# Redesigning a nanobody against a NUDIX hydrolase

The target is a NUDIX hydrolase from Burkholderiaceae.

Target sequence: MKERATVLCQRGDRILLVARPRARWVLPGGKPRRGETLRDAARRELTEETGIVCRAVRPLFQFAGGNKQHHVFVADIEASAIARPAQEIARCAWFDRQAIASIDCSRPTPFIVRRALKVLDDERYVMAYMEAMLLQAAA

Starting nanobody, numbered sequentially rather than by an antibody scheme: QVQLVESGGGLVQPRGSLRLSCAASGFISKILMMSWYRQAPGKEREMVSTIFTGSGRTNYSDSVKGRFTISRDNAKNTVYLHMNSLKPEDTAVYYCNAYSRSDNPWGQGTQVTVSS

Computed backbone of the complex, before any changes:
Amino acid sequence: MKERATVLCQRGDRILLVARPRARWVLPGGKPRRGETLRDAARRELTEETGIVCRAVRPLFQFAGGNKQHHVFVADIEASAIARPAQEIARCAWFDRQAIASIDCSRPTPFIVRRALKVLDDERYVMAYMEAMLLQAAA
Amino acid sequence: QVQLVESGGGLVQPRGSLRLSCAASGFISKILMMSWYRQAPGKEREMVSTIFTGSGRTNYSDSVKGRFTISRDNAKNTVYLHMNSLKPEDTAVYYCNAYSRSDNPWGQGTQVTVSS
Repeated sequence: MKERATVLCQRGDRILLVARPRARWVLPGGKPRRGETLRDAARRELTEETGIVCRAVRPLFQFAGGNKQHHVFVADIEASAIARPAQEIARCAWFDRQAIASIDCSRPTPFIVRRALKVLDDERYVMAYMEAMLLQAAA
Repeated sequence: QVQLVESGGGLVQPRGSLRLSCAASGFISKILMMSWYRQAPGKEREMVSTIFTGSGRTNYSDSVKGRFTISRDNAKNTVYLHMNSLKPEDTAVYYCNAYSRSDNPWGQGTQVTVSS
């Protein structure tokens, strides 16, 4: 099974997708080079495909789709980051999370996005709860 | 309902190691985070470590960073706290906690005593 670093970039409720000429939308990413970690591949592919230099990437989960094992990361990007197609990429666009089901994506892409957003939403919810409990304890 | 059972506590010498276990049962599919807390005599309960079930992301209090490791065995629905380089100030009752949107149970605790 081929390894792929796959990167979720979120800006508000929007998700960054990329497409090669005449191809379906996918998350930014690619296979690691020889000797390259999947984390380093995630950062490199994001920059090569979109020009975005992220502050950090963090692993979320792995997803088996097609003949690929996706190592899914979330990228920490500046609010002002601009995606511009580069290398083999013809298009970059930010899509509302609700629109992903109707976008012409590769088969695994909508499932990866849905799971990644649920994981991140649940983390935010738990972190807000923990913050509230710490404030109550301090009072 | 989620039920939590801690085990693995005991008496250990300074600089020693211990592994605590917390087995979860019941409606465990909705758990979003599991945590270890501890309470020493005369002190307030404090967070030690957390782990998110969806991503495996972990967090640690400053007092245990580099010495303790939280991990999770999904197949057994069990969370571990690997404690290394133990100090007398780590002596406490250690509690497991789980968080879901509908439930936030605690275990009954397991005693860890680091001898002087």

None of these binders has been made or assayed, so every structure and binding effect is a prediction.

## Step 1: M33L, F52M, Y99P

In the binder, Met33 of CDR1 rests on target Val126 and Met130. Phe52 of CDR2 covers target Glu123, Val126 and Met127, and Tyr99 of CDR3 lies against target Tyr125, Val126 and Tyr129.

Together the changes are predicted to be strongly deleterious, and the starting design stays. The binder shifts: Leu33 keeps the same partners, Met52 trades Glu123 for Met130, and Pro99 retains only Tyr129. New contacts appear elsewhere, but binder Ser55 loses its hold on target Leu60 and Glu123. Disturbing CDR2 may be the cost, though no single change can be blamed.

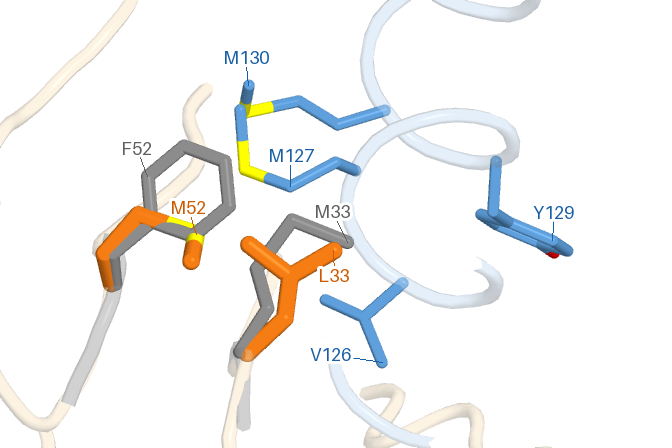
F52M and M33L near target Val126, Met127 and Met130, with the old binder laid onto the new pose, old side chains gray, new ones orange and target residues blue. Dashes in these pictures mark polar contacts in a single prediction; the discussion ignores those that don't recur across predictions.

## Step 2: S55R, R101M, N104G

Binder Ser55 touches target Leu60 and hydrogen-bonds to Glu123. Binder Arg101 forms a salt bridge with target Asp122 and leans on Tyr125, while binder Asn104 hydrogen-bonds to target Tyr129.

Predicted binding is greatly reduced, and the changes are dropped. The variant cannot be placed reliably on the target, plausibly because several polar links are altered at once.

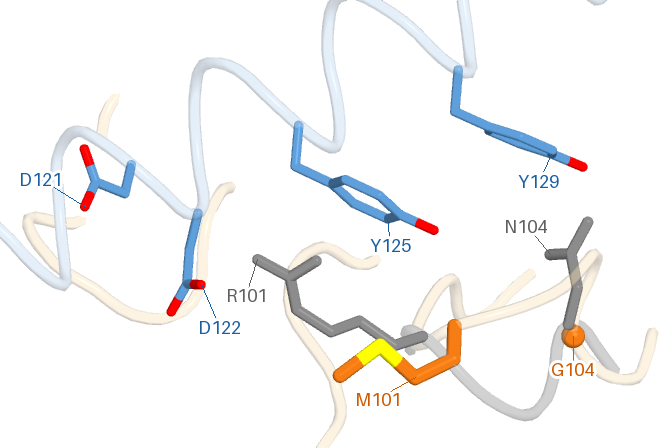
R101M and N104G near target Asp122, Tyr125 and Tyr129, overlaid on the earlier pose.

## Step 3: L32V, G54Y

Leu32 in the binder's CDR1 contacts target Asp122 and Val126. Gly54 in CDR2 only grazes target Leu60 and Val119.

The calculation strongly disfavors the pair, which is discarded. No dependable binding mode emerges. Valine may be too short to replace leucine, or tyrosine too large for the space beside glycine.

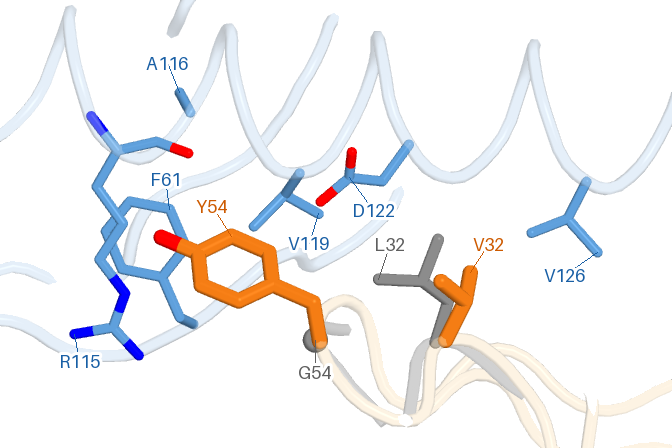
G54Y and L32V on the earlier pose, with target Phe61, Val119, Asp122 and Val126.

## Step 4: F52I, R57D, Y99F

Binder Phe52 and Tyr99 both meet the target helix at Val126. Arg57 of CDR2 makes a salt bridge with target Glu123, but also lies against the like-charged target Arg58.

This set is predicted to destabilize the complex severely and is not kept. Phe99 preserves the tyrosine's contacts, whereas Ile52 reaches only Val126 and Asp57 has no lasting partner. The CDR2 changes therefore look the likelier cause.

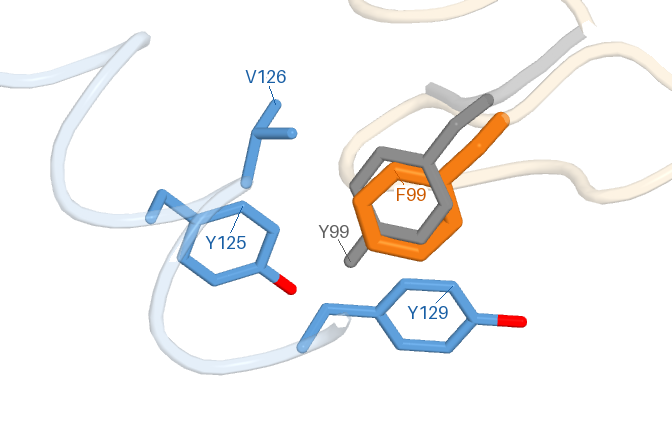
Y99F beside target Tyr125, Val126 and Tyr129.

## Step 5: I28T, Y99G

Binder Ile28, in CDR1, makes no persistent contact. The ring of Tyr99 spans target Tyr125, Val126 and Tyr129.

The pair is predicted to be beneficial and becomes the best design so far. Thr28 stays off the interface and Gly99 merely brushes Val126, while binder Asn104 now rests against Tyr129. Removing the ring may let CDR3 settle more comfortably on the helix, although the two changes are not tested separately. A side chain can make many contacts and still be dispensable.

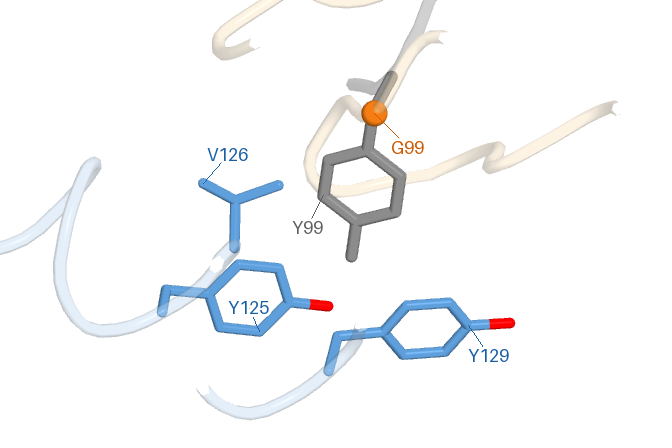
Y99G beside target Tyr125, Val126 and Tyr129.

## Step 6: F52Y, S55N, R101I

Binder Phe52 and Ser55 both engage target Glu123. Binder Arg101 pairs with target Asp122, sits near the positive Lys118, and contacts Tyr125, now with a backbone hydrogen bond as well.

Predicted binding is sharply reduced, so the step 5 design stands. With no trustworthy placement of the variant, the damage cannot be apportioned, but isoleucine cannot supply the salt bridge.

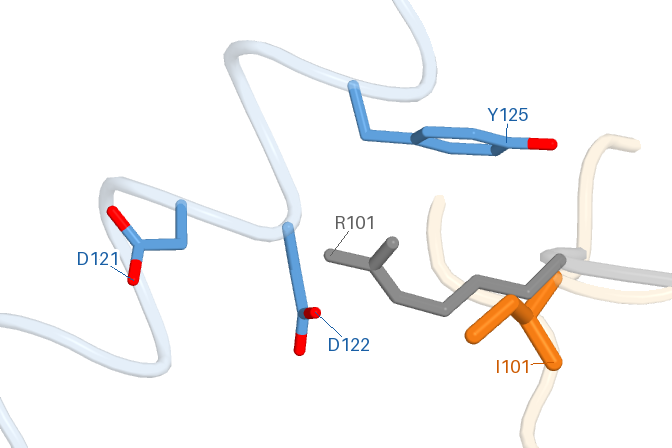
R101I on the earlier pose, near target Asp121, Asp122 and Tyr125.

## Step 7: S100T

Ser100, in the binder's CDR3, makes only glancing contact with target Tyr125. Threonine adds a methyl group.

The change is disfavored by the calculation and is set aside. Thr100 skims Tyr125 and Val126, and binder Met33 gains contact with target Met127. These contacts do not explain the loss.

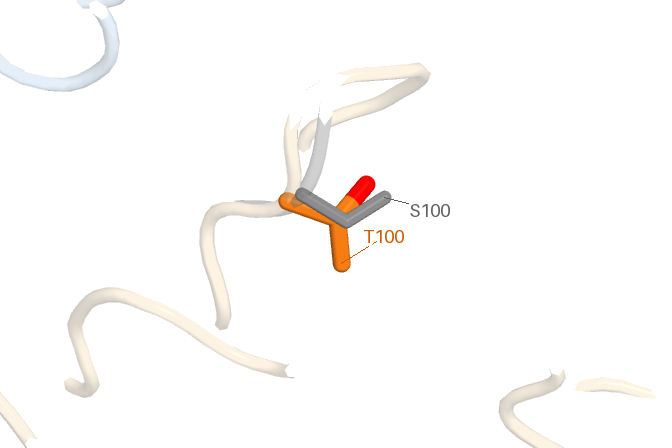
S100T, with no target residue near enough to draw.

## Step 8: F52P, G54S, G99E

Binder Phe52 covers target Glu123, Val126 and Met127. Of the two binder glycines, Gly54 lightly touches target Leu60 and Val119, and Gly99 brushes Val126.

The combination is predicted to be highly deleterious and is dropped. The model finds no convincing arrangement. Losing the ring could be responsible, as could adding side chains where there were none.

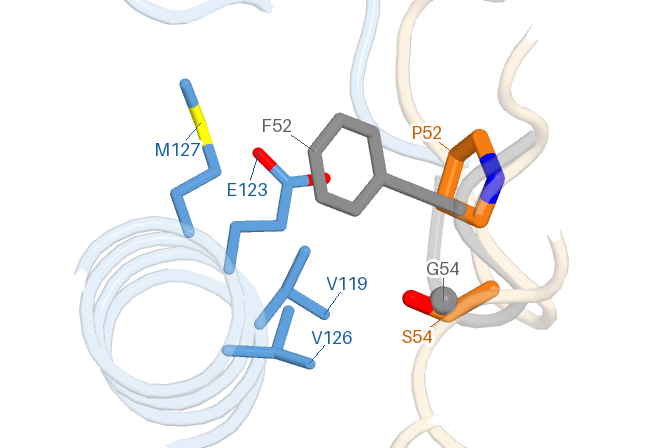
F52P and G54S on the earlier pose, with target Val119, Glu123, Val126 and Met127.

## Step 9: F52P

Here proline alone replaces the binder ring that lies over target Glu123, Val126 and Met127.

The complex is predicted to be greatly destabilized, and Phe52 is retained. Pro52 hardly reaches Val126, and the binder moves, gaining contacts with target Tyr125 and Tyr129. Binder Leu32 leaves Val126, and Ser55 loses target Leu60 and Glu123. The ring probably helps position CDR2, though proline may also distort the backbone. This change alone could account for a loss like that in step 8.

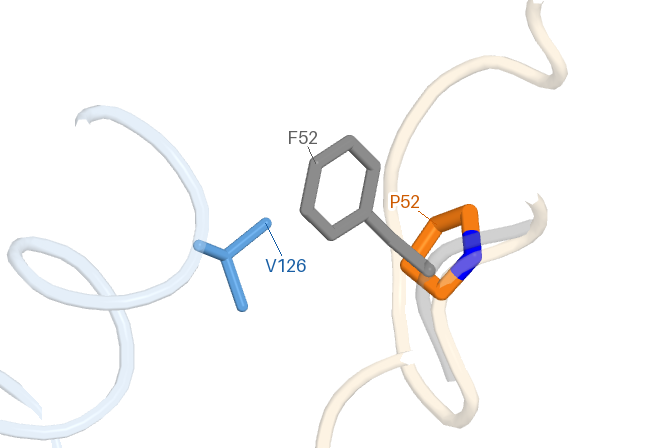
F52P near target Val126, with the old binder laid onto the new pose.

## Step 10: R101Y

Binder Arg101 offers a charge to target Asp122, and both packing and a backbone hydrogen bond to Tyr125. Target Lys118 is close by.

The calculation heavily disfavors tyrosine, so arginine stays. The variant's position on the target is uncertain. The salt bridge and flexible reach of arginine seem to outweigh any repulsion from Lys118, which fits the losses with methionine and isoleucine in steps 2 and 6.

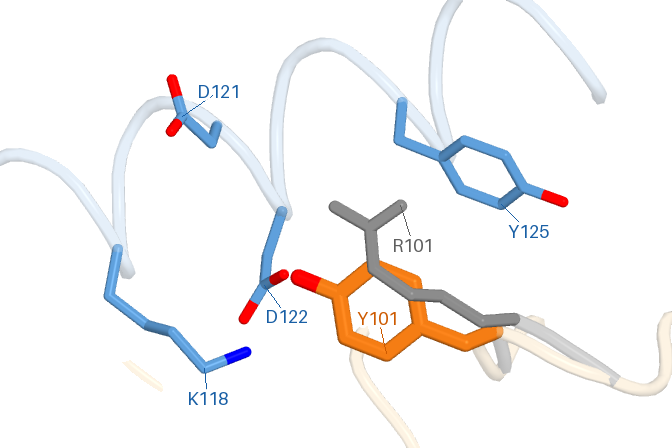
R101Y on the earlier pose, among target Lys118, Asp121, Asp122 and Tyr125.

## Step 11: S29G, F52M, D103G

Binder Ser29 in CDR1 and Asp103 in CDR3 have no regular target partners. Phe52 sits on target Glu123, Val126 and Met127.

Predicted binding is much reduced, and nothing is carried forward. No reliable complex is obtained. Flexible methionine may be a poor substitute for a flat ring, and the new glycines may also loosen the loops.

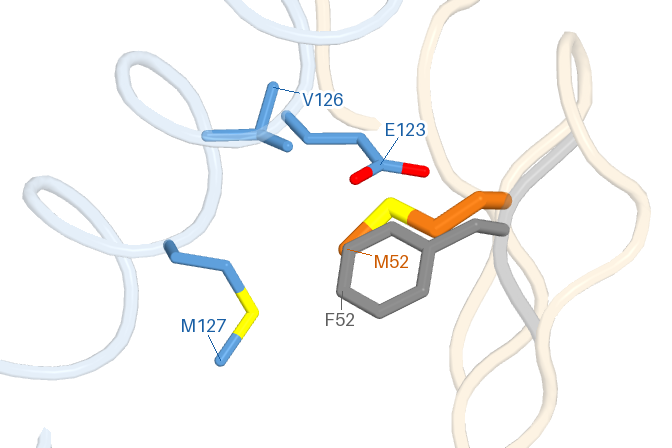
F52M with target Glu123, Val126 and Met127.

## Step 12: R57W

Binder Arg57 has mixed surroundings: it forms a salt bridge with target Glu123 while pressing against the positive target Arg58.

Tryptophan is predicted to stabilize the complex, giving a new best design so far. Trp57 gives up the salt bridge but lies against Arg58 and target Met127. It likely relieves charge repulsion while adding a broad surface suited to both arginine and methionine. Aspartate in step 4 also removed the positive charge, but offered no such packing.

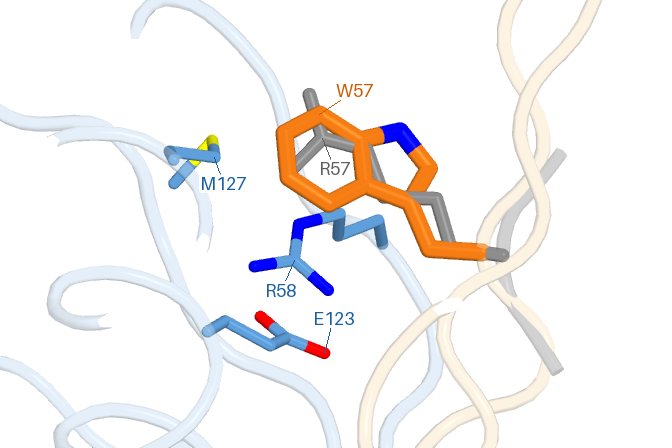
R57W among target Arg58, Glu123 and Met127.

## Step 13: S55N

With Trp57 in place, binder Ser55 hydrogen-bonds to target Arg58 and Glu123 and touches Leu60.

The change is predicted to be strongly deleterious, and serine is kept. The binder no longer adopts a well-defined position. Asparagine can also hydrogen-bond, so the site probably demands serine's small size and geometry. Arginine in step 2 would be bulkier still.

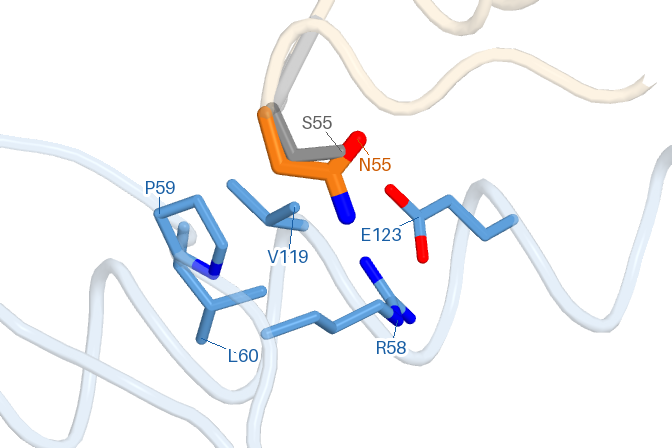
S55N on the earlier pose, near target Arg58, Leu60, Val119 and Glu123.

## Step 14: S100T

This change returns, now in the Trp57 design, where binder Ser100 still just grazes target Tyr125.

Predicted binding is essentially unchanged, and the step 12 design remains the best so far. Thr100 again makes only faint contact with Tyr125 and Val126. The contrast with step 7 suggests that its effect depends on the surrounding sequence.

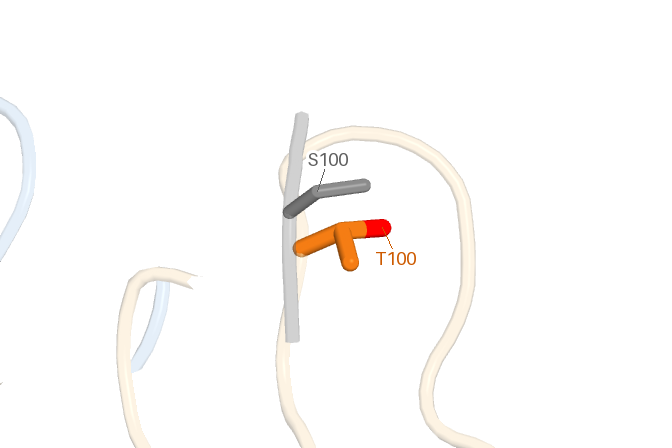
S100T, with no target residue within drawing range.

## Step 15: T58I, S100T, N104S

Binder Thr58, in CDR2, has no stable target contact. In CDR3, Ser100 brushes target Tyr125 and Asn104 rests on target Tyr129.

The calculation favors this set, and all three changes are kept. Ile58 remains off the interface and Thr100 stays marginal, while Ser104 contacts both Tyr129 and target Met133. The smaller residue may let CDR3 approach the helix more closely, but its contribution is not isolated.

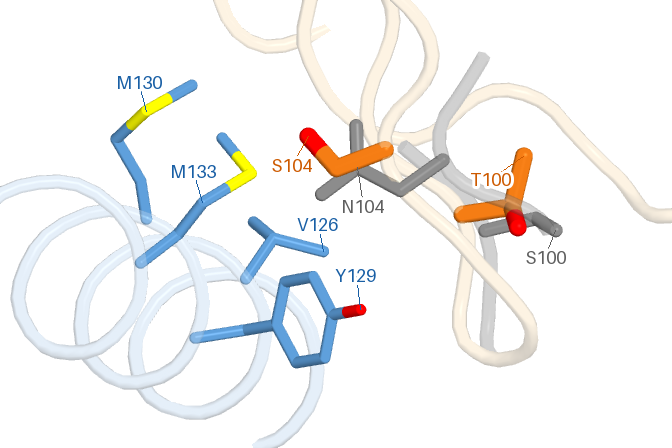
N104S and S100T near target Val126, Tyr129, Met130 and Met133.

## The resulting design

The step 15 design is the best overall, with predicted binding greatly improved over the start and a confidently modelled interface. It carries I28T, R57W, T58I, Y99G, S100T and N104S.

Final sequence: QVQLVESGGGLVQPRGSLRLSCAASGFTSKILMMSWYRQAPGKEREMVSTIFTGSGWINYSDSVKGRFTISRDNAKNTVYLHMNSLKPEDTAVYYCNAGTRSDSPWGQGTQVTVSS

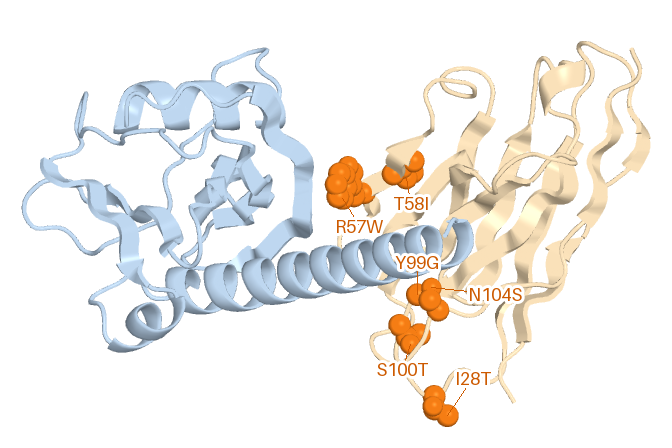
The final complex, with the target pale blue, the binder pale orange and side chains that differ from the start as orange spheres.

## What this target wants from a binder

The predictions favor a binder that covers the target's helical face from Asp122 to Leu134 and reaches the strand at Arg58 and Leu60. Single changes give the clearest support for four binder residues. Phe52 supplies a ring over target Glu123, Val126 and Met127, and Ser55 a small hydrogen-bonding group for Glu123. Trp57 offers a large, uncharged aromatic surface to target Arg58 and Met127, and Arg101 a positive charge to Asp122.

In the final model, binder Leu32 and Met33 add hydrophobic contact with target Val126. Binder Asn97 and the framework residues Tyr37 and Trp106 together cover target Met130, Met133 and Leu134. Small residues at binder positions 99 and 104 are favored, though only as parts of combined changes.

The predictions argue against removing the ring at 52, enlarging 55 or losing the charge at 101. Changes at 32 and 54 appear only in disfavored combinations, so leucine and glycine are the cautious choices there.